# Side-chain preferences of a minibinder against an addiction module antidote protein

The target was a bacterial addiction module antidote protein, possibly a single domain of it. The binding site comprised its extended N-terminal segment and an adjoining helical surface bearing aromatic and acidic residues.

Target sequence: MLKTKKFDVINYLKTEKDIEEYLEVALENGDYSFIPVALADIARARKAMTAAARAAGVTRTNLYQSLSEEGHPAFETIAKVANSLGYRLTLVPVSKPAAKRDSGKAAKQQKAKQKVV

Starting sequence of the 74-residue minibinder: MEELLRKIRKLVTEELREKGKLIIMPSGFSYIRFGGQHWQVLTNEPFTREEAIEGVAQHIMEEITEAIKEILNN

The predicted pose of the binder on its target:
Amino acid sequence: MLKTKKFDVINYLKTEKDIEEYLEVALENGDYSFIPVALADIARARKAMTAAARAAGVTRTNLYQSLSEEGHPAFETIAKVANSLGYRLTLVPVSKPAAKRDSGKAAKQQKAKQKVV
Amino acid sequence: MEELLRKIRKLVTEELREKGKLIIMPSGFSYIRFGGQHWQVLTNEPFTREEAIEGVAQHIMEEITEAIKEILNN
């Protein structure tokens, strides 16, 4: 039986590199419901939840609930929070000639996961 | 009481299978995200998603059992 322990993920988000890695994992995961949760975690790690709530035009409590895994935030809310944290949501075409480069990054991520499935 | 706990474990395990998200950082730090909580998987050996789910389910059941014990003692 594998042992587990509860933790707060922001204890592992101490540097900007940690935060970038966390966000990259969230974006590559394919579970889009994780992206708002990751943004909330980043806002907490940077002590910026109040500023993010102000940018989104909601209370801190409302934002926290909205970005939770139980929440269904409007895209505008997600974009405003991301902008307040220094990010811009954008659309990048999936280039068929460059699919090997993207597959290379995805293959490295999938290689790390293959033993757990 | 034992039958109730068995039914709760079954429900918890089913919810973890459906909604639990296994995240593996490039460093190898691994956890399950479920119900607004994060459970680090404590092993240096390879594991399957199901093994991680069973570990988290056991942890949740230990907490439920402790909560029931606390209520009955108060």

All structures and changes in binding were computed, not measured. Initially, the binder's third strand and following loop formed backbone hydrogen bonds with target Lys3, Lys5 and Phe7. Its second helix flanked that segment, while its first two strands covered the helical surface. Each trial was compared with the parent sequence, meaning the best design at that point.

## The sheet face and the loop after the first strand

In the first trial, Met25Trp was predicted to be a wash. The methionine, on the first strand, lay against target Glu21, Tyr22 and Val25. Tryptophan kept the latter two and exchanged Glu21 for Tyr12 and Leu13, suggesting room for a larger hydrophobic group but no net benefit. Methionine stayed.

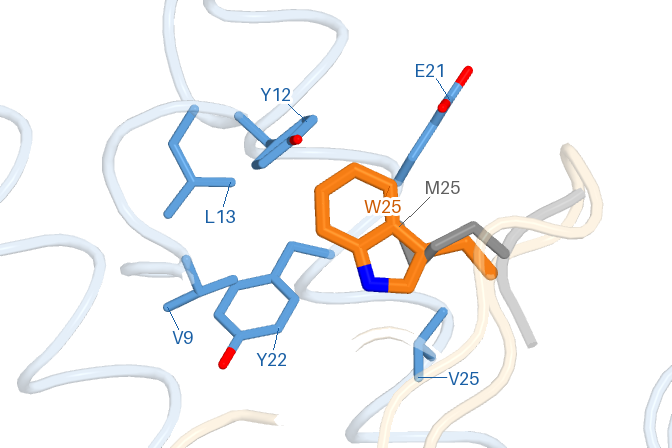
Met25Trp near target Tyr12, Leu13, Tyr22 and Val25, with the old side chain gray, the new one orange and target residues blue. Throughout, dashed lines are the polar contacts of just the one model drawn; the text follows the consensus of the predictions, so the two can differ.

Were Ile23Val adopted, the target would be expected to be held about as tightly. Both branched side chains rested on target Phe34 from the first strand, so the extra carbon of isoleucine appeared dispensable. The parent sequence was unchanged.

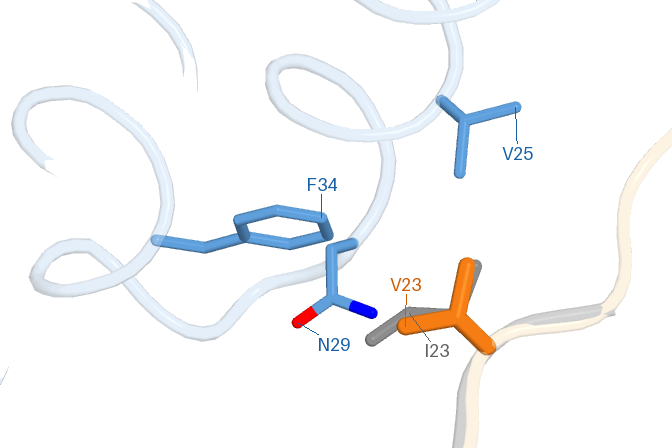
Ile23Val beside target Val25, Asn29 and Phe34.

For His38Ala, the prediction was, in short, better binding. Alanine preserved the third strand's backbone hydrogen bond and packing with target Phe7. It gave up histidine's contact with target Val9, which binder Tyr31 took over, perhaps because the smaller neighbour left it room. The mutation was carried forward.

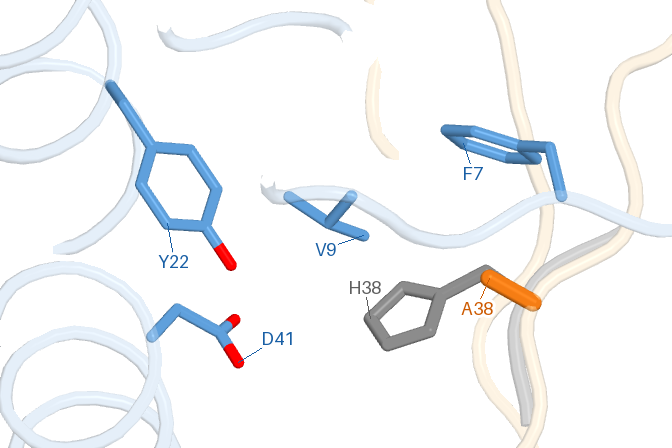
His38Ala with target Phe7, Val9, Tyr22 and Asp41.

According to the prediction, the Pro26Glu variant bound worse than the parent sequence. The loop proline had rested against target Glu21 and Val25. Glutamate replaced this packing with a backbone hydrogen bond to Glu21 but brought two negative charges together, a plausible reason for the setback.

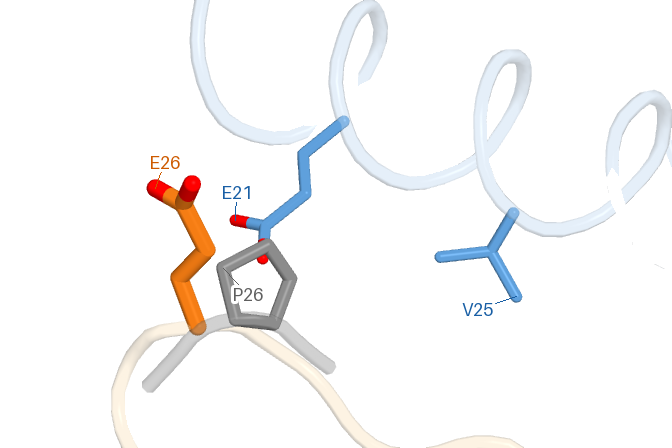
Pro26Glu beside target Glu21 and Val25.

The double mutant Lys21Asn + Pro26Asn was classified as reducing predicted affinity. On the first strand, Asn21 lost lysine's salt bridge to target Asp31 and only grazed the surface. Binder Asn26 formed hydrogen bonds with target Glu21 but no longer reached Val25. Either loss could have contributed.

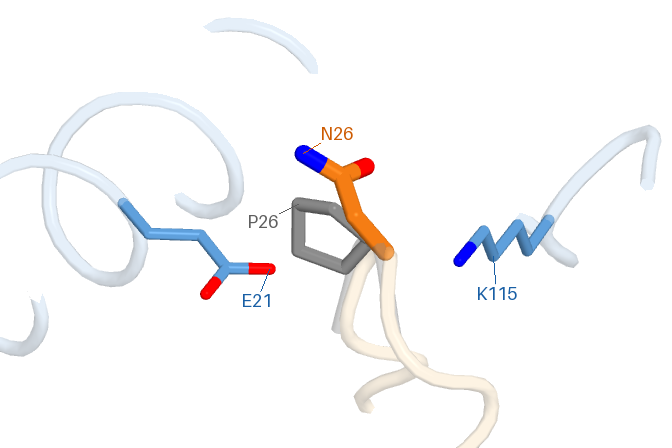
Pro26Asn with target Glu21 and Lys115, the old binder superimposed on the new pose.

## The sheet and the target's N-terminal segment

Phe34Asn was annotated as neutral for computed affinity and was not retained. This second-strand phenylalanine of the binder only brushed target Glu69, and asparagine made no persistent contact, consistent with a peripheral position. Binder Trp39 also lost contact with target Thr4, without evident cost.

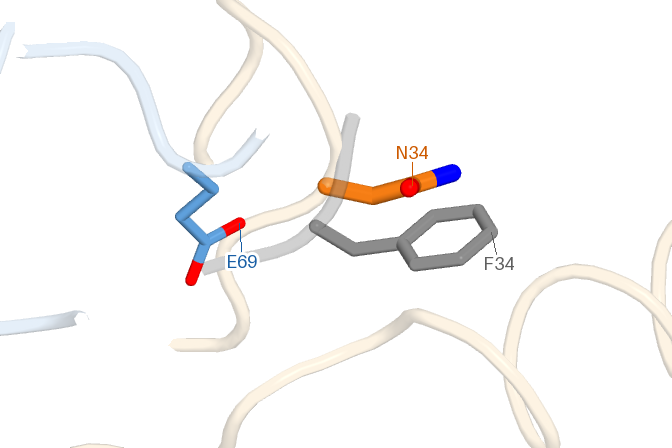
Binder mutation Phe34Asn near target Glu69.

Ala38Ile + Gly55Phe was predicted to be a major setback. Binder Ala38 had sat against target Phe7, while Gly55, in the second helix, lay at the fringe of target Met1, Leu2 and Thr4. Added bulk might have obstructed the pairing of strands, but the variant could not be placed reliably on the target, leaving no contacts to interpret.

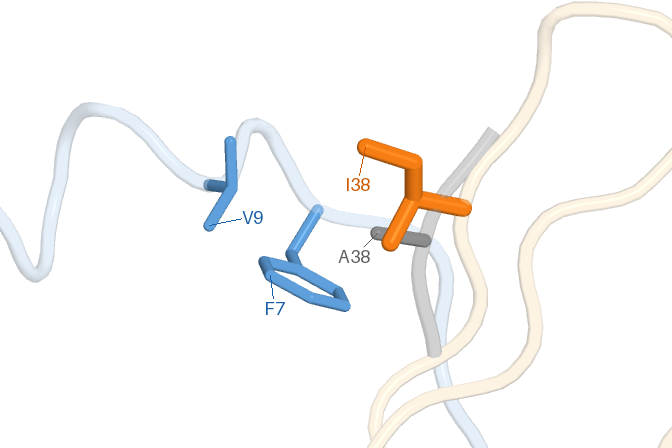
Ala38Ile with target Phe7 and Val9.

With Trp39Asp + Leu42Asp in place, the target was expected to be held far more weakly. Binder Trp39 had covered target Thr4 and Lys6, and Leu42 had lain along Lys3, Thr4 and Lys5. Asp39 contacted Thr4 and Lys5, hydrogen bonding to the former, but Asp42 kept only its backbone bond to Lys3. Binder His59 also lost its hydrogen bonds to target Thr4, and binder Glu63 its salt bridge to Lys6. Short carboxylates seemed poor substitutes for broad nonpolar surfaces, even beside lysines.

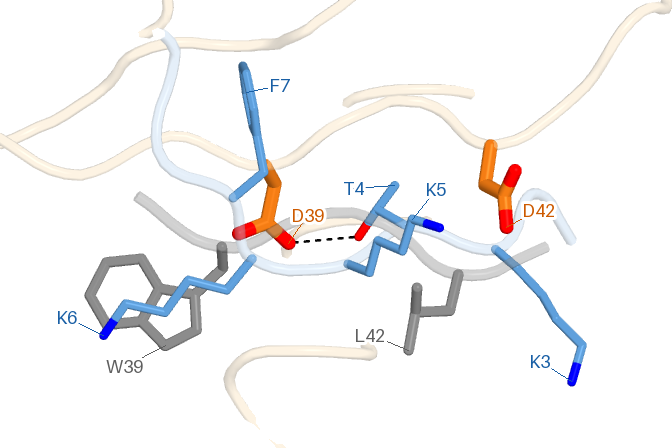
Trp39Asp + Leu42Asp along target Lys3 to Phe7.

## The acidic rim and neighbouring aromatic residues

In brief, Pro26Asp gave worse predicted binding. Like glutamate, aspartate traded proline's packing on target Glu21 and Val25 for a backbone hydrogen bond, with its charge close to Glu21. Shortening the acidic side chain apparently did not escape the repulsion.

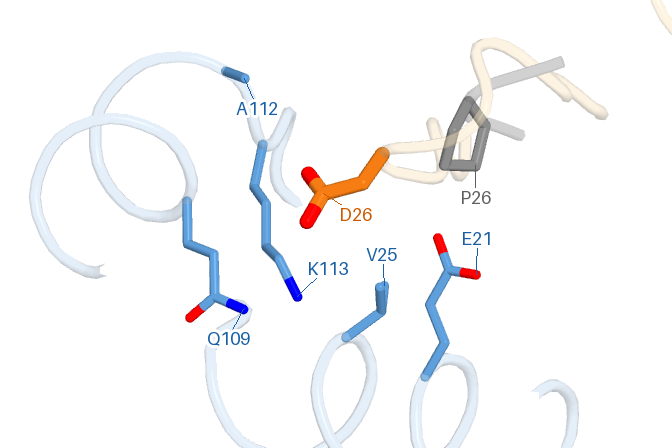
Pro26Asp with target Glu21, Val25, Gln109, Ala112 and Lys113.

As modelled, the Lys21Arg + Trp39Tyr variant bound better than the parent sequence. Arginine kept the salt bridge to target Asp31 and added a hydrogen bond to Ser33 and packing against Phe34, as its flat, donor-rich guanidinium group allows. Binder Tyr39 retained contact with target Lys6, which binder Gln37 now also touched. Both mutations were carried forward, although their contributions could not be separated.

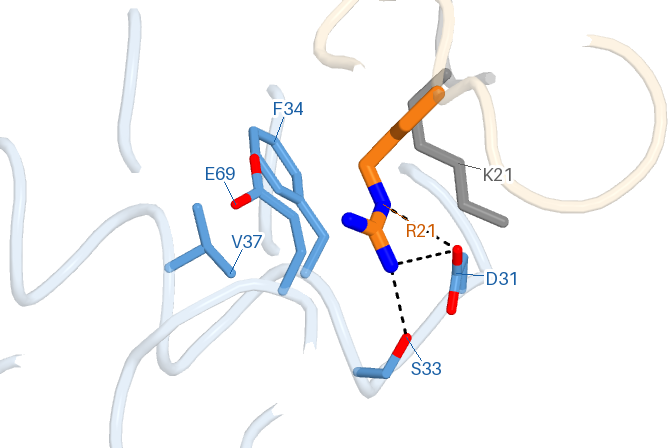
Lys21Arg with target Asp31, Ser33 and Phe34.

Met25Glu + Phe29Ile was classed as strongly reducing predicted affinity. Glutamate abandoned methionine's packing across target Glu21, Tyr22 and Val25, scarcely reaching Tyr22. On the second strand, Ile29 kept target Tyr12 but lost Phe7, and binder Tyr31 lost a hydrogen bond to target Tyr22. Together, the mutations probably stripped hydrophobic cover from this aromatic patch.

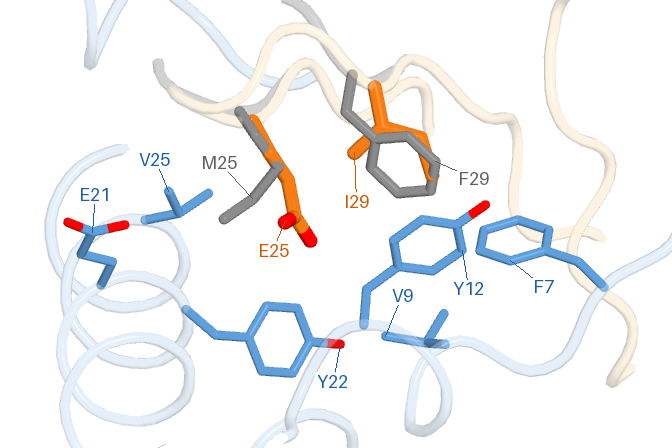
Met25Glu + Phe29Ile facing target Phe7, Tyr12, Glu21, Tyr22 and Val25.

The computed annotation for Gln40Glu was affinity-neutral. Glutamate preserved the third strand's backbone bond to target Lys5 and its packing with Lys5 and Phe7, adding a salt bridge to Lys5 and a hydrogen bond to Tyr12. The cost of removing water from a carboxylate may have offset these gains. Glutamine was kept.

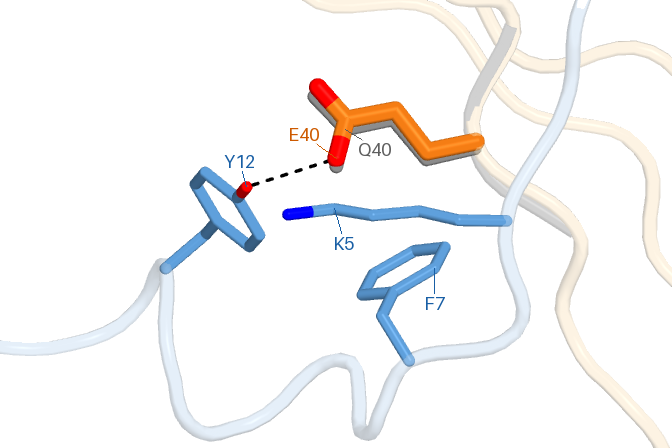
Gln40Glu with target Lys5, Phe7 and Tyr12, the old binder superimposed on the new pose.

## The loops and second helix

Gly36Tyr + Phe47Ala was likely a setback for modelled binding. Tyrosine reached target Tyr64 from a loop where glycine had only skirted Glu69, while alanine largely surrendered the contact between binder Phe47 and target Leu2. Uncovering that leucine or losing glycine's backbone freedom could have outweighed the new contact.

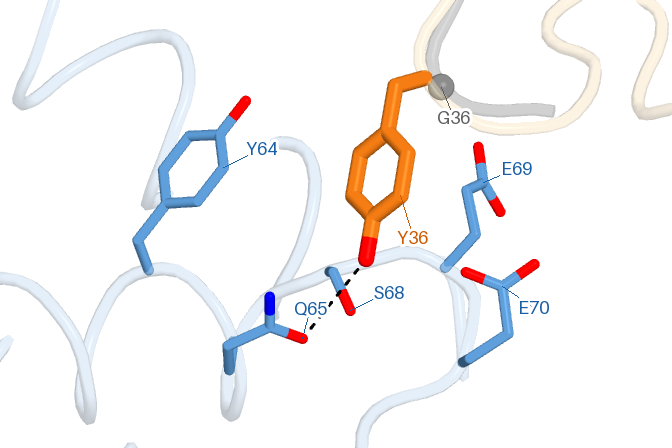
Gly36Tyr near target Tyr64, Gln65, Ser68, Glu69 and Glu70.

Had Pro26Arg + Gln58Trp been adopted, the predicted hold on the target would have been about the same. Arginine still lay against target Glu21, adding a backbone hydrogen bond to it and salt bridges to Glu24 and Glu28. In the second helix, tryptophan contacted target Met1 as glutamine had. Positive charge appeared better tolerated at binder position 26 than negative charge, though the pair brought no net gain.

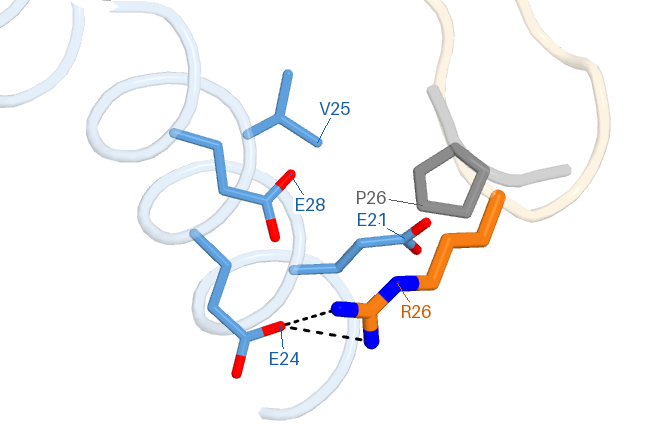
Pro26Arg beside target Glu21, Glu24, Val25 and Glu28.

## The aromatic patch and its borders

Put briefly, Phe29Val + Tyr31Thr was predicted to bind worse. Valine still touched target Phe7 and Tyr12, but threonine kept only Phe7, losing tyrosine's packing with Val9 and hydrogen bond to Tyr22. Nearby contacts rearranged, with binder Met25 leaving target Glu21 and Val25 for Val9. The two smaller side chains probably filled this surface less completely than the rings.

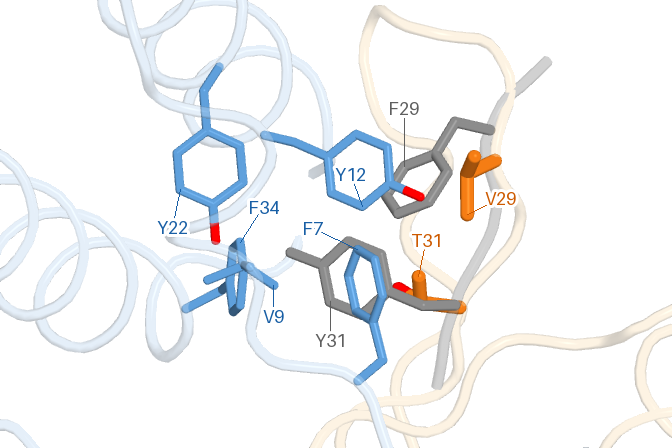
Phe29Val + Tyr31Thr with target Phe7, Val9, Tyr12 and Tyr22.

By the prediction, Ile24Met + Ser27Thr bound much like the parent sequence, which was retained. Either first-strand residue at position 24 made only glancing contact with target Val25. In the loop, serine had no stable partner and threonine merely approached target Glu21, so neither mutation added much interface.

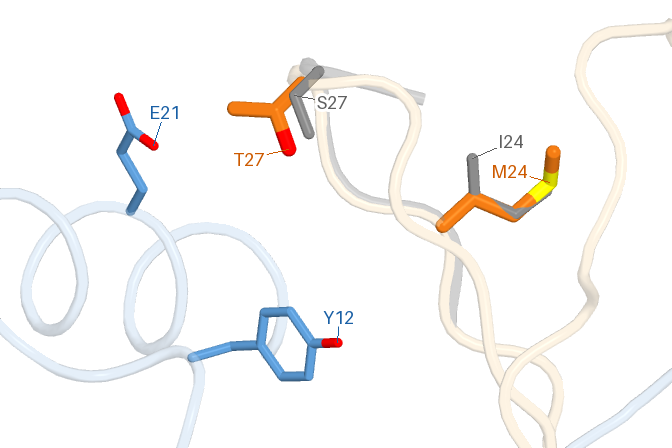
Ile24Met + Ser27Thr near target Tyr12 and Glu21.

The Ala38Tyr mutant was computationally classified as affinity-reducing. Tyrosine maintained alanine's interactions with target Phe7, reached Val9 and formed a hydrogen bond to Asp41. However, binder Arg33 lost its salt bridge to that aspartate and its packing with target Glu69. As with histidine, a large residue here seemed to compete with its neighbours.

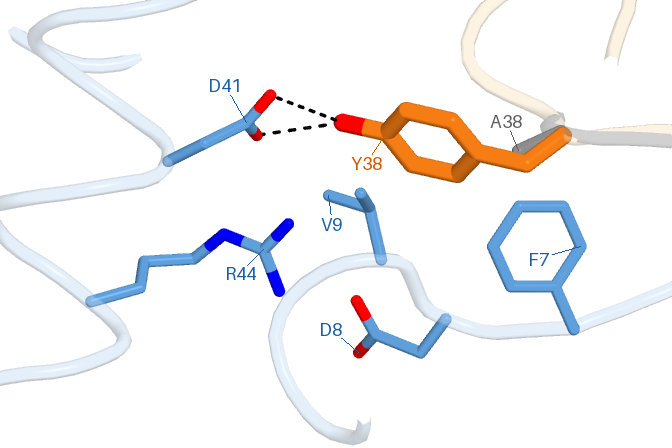
Ala38Tyr with target Phe7, Asp8, Val9, Asp41 and Arg44.

Tyr31Trp was annotated as enhancing predicted affinity. Tryptophan retained contact with target Phe7 and Val9 and replaced the hydrogen bond to Tyr22 with packing against both Tyr12 and Tyr22. The broader indole ring probably fitted this aromatic cluster more fully, and the mutation was carried forward.

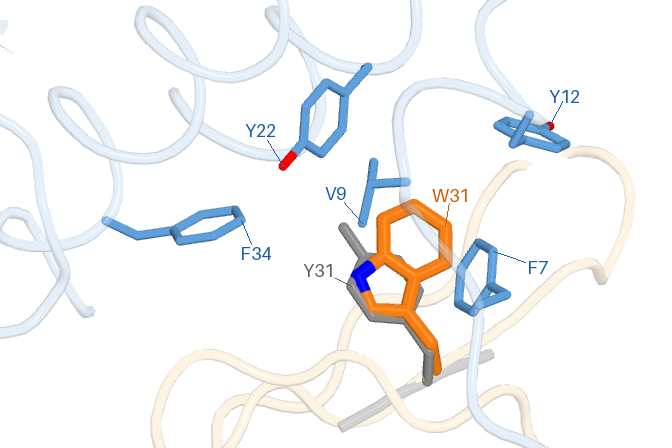
Tyr31Trp among target Phe7, Val9, Tyr12, Tyr22 and Phe34.

Met25Phe + Tyr39Gln was expected to be a severe setback. Phenylalanine preserved methionine's contacts with target Tyr12, Glu21 and Tyr22 but lost Val25. Glutamine left target Lys6 for Lys5 and a hydrogen bond to Thr4, while binder His59 lost its bond to the Thr4 side chain and its contact with Lys5. A hydrogen bond from binder Ser27 to target Tyr12 also disappeared. The earlier tolerance of tryptophan at position 25 cast some suspicion on position 39, but neither mutation was tested alone.

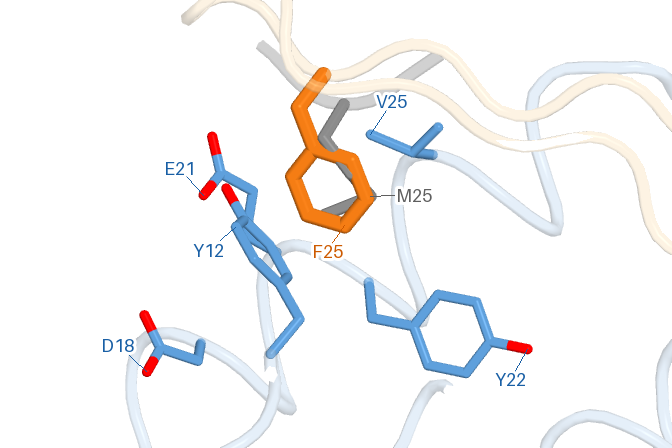
Met25Phe with target Tyr12, Asp18, Glu21, Tyr22 and Val25.

## The interface as a whole

The best design carried Lys21Arg + Tyr31Trp + His38Ala + Trp39Tyr. It was predicted to bind far better than the starting sequence, with a confidently modelled interface.

Final sequence: MEELLRKIRKLVTEELREKGRLIIMPSGFSWIRFGGQAYQVLTNEPFTREEAIEGVAQHIMEEITEAIKEILNN

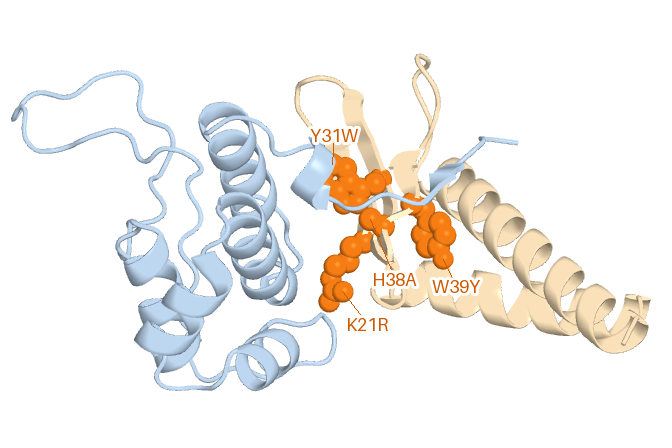
The final complex, with the target pale blue, the binder pale orange and side chains differing from the start as orange spheres.

The predictions favored a binder that paired its backbone with the target's N-terminal segment through positions 38, 40 and 42. Alanine did best among the residues tried at 38. The better designs had an aromatic residue at 39 against target Lys6, leucine at 42 and phenylalanine at 47, supported by binder His59 and Glu63, although the evidence for these came from paired mutations and modelled contacts.

Over target Phe7, Val9, Tyr12 and Tyr22, the predictions favored broad hydrophobic cover, with tryptophan at binder position 31 alongside Phe29 and Met25. At the rim, binder Arg21 and Arg33 met the target's acidic residues, and either isoleucine or valine served at 23.

The predictions disfavored acidic residues at binder position 26 and bulky ones at 38, along with combinations that exchanged large nonpolar contact residues for small or polar ones. Additional hydrogen bonds and salt bridges did not reliably improve predicted binding, so each had to be weighed against the contacts it displaced.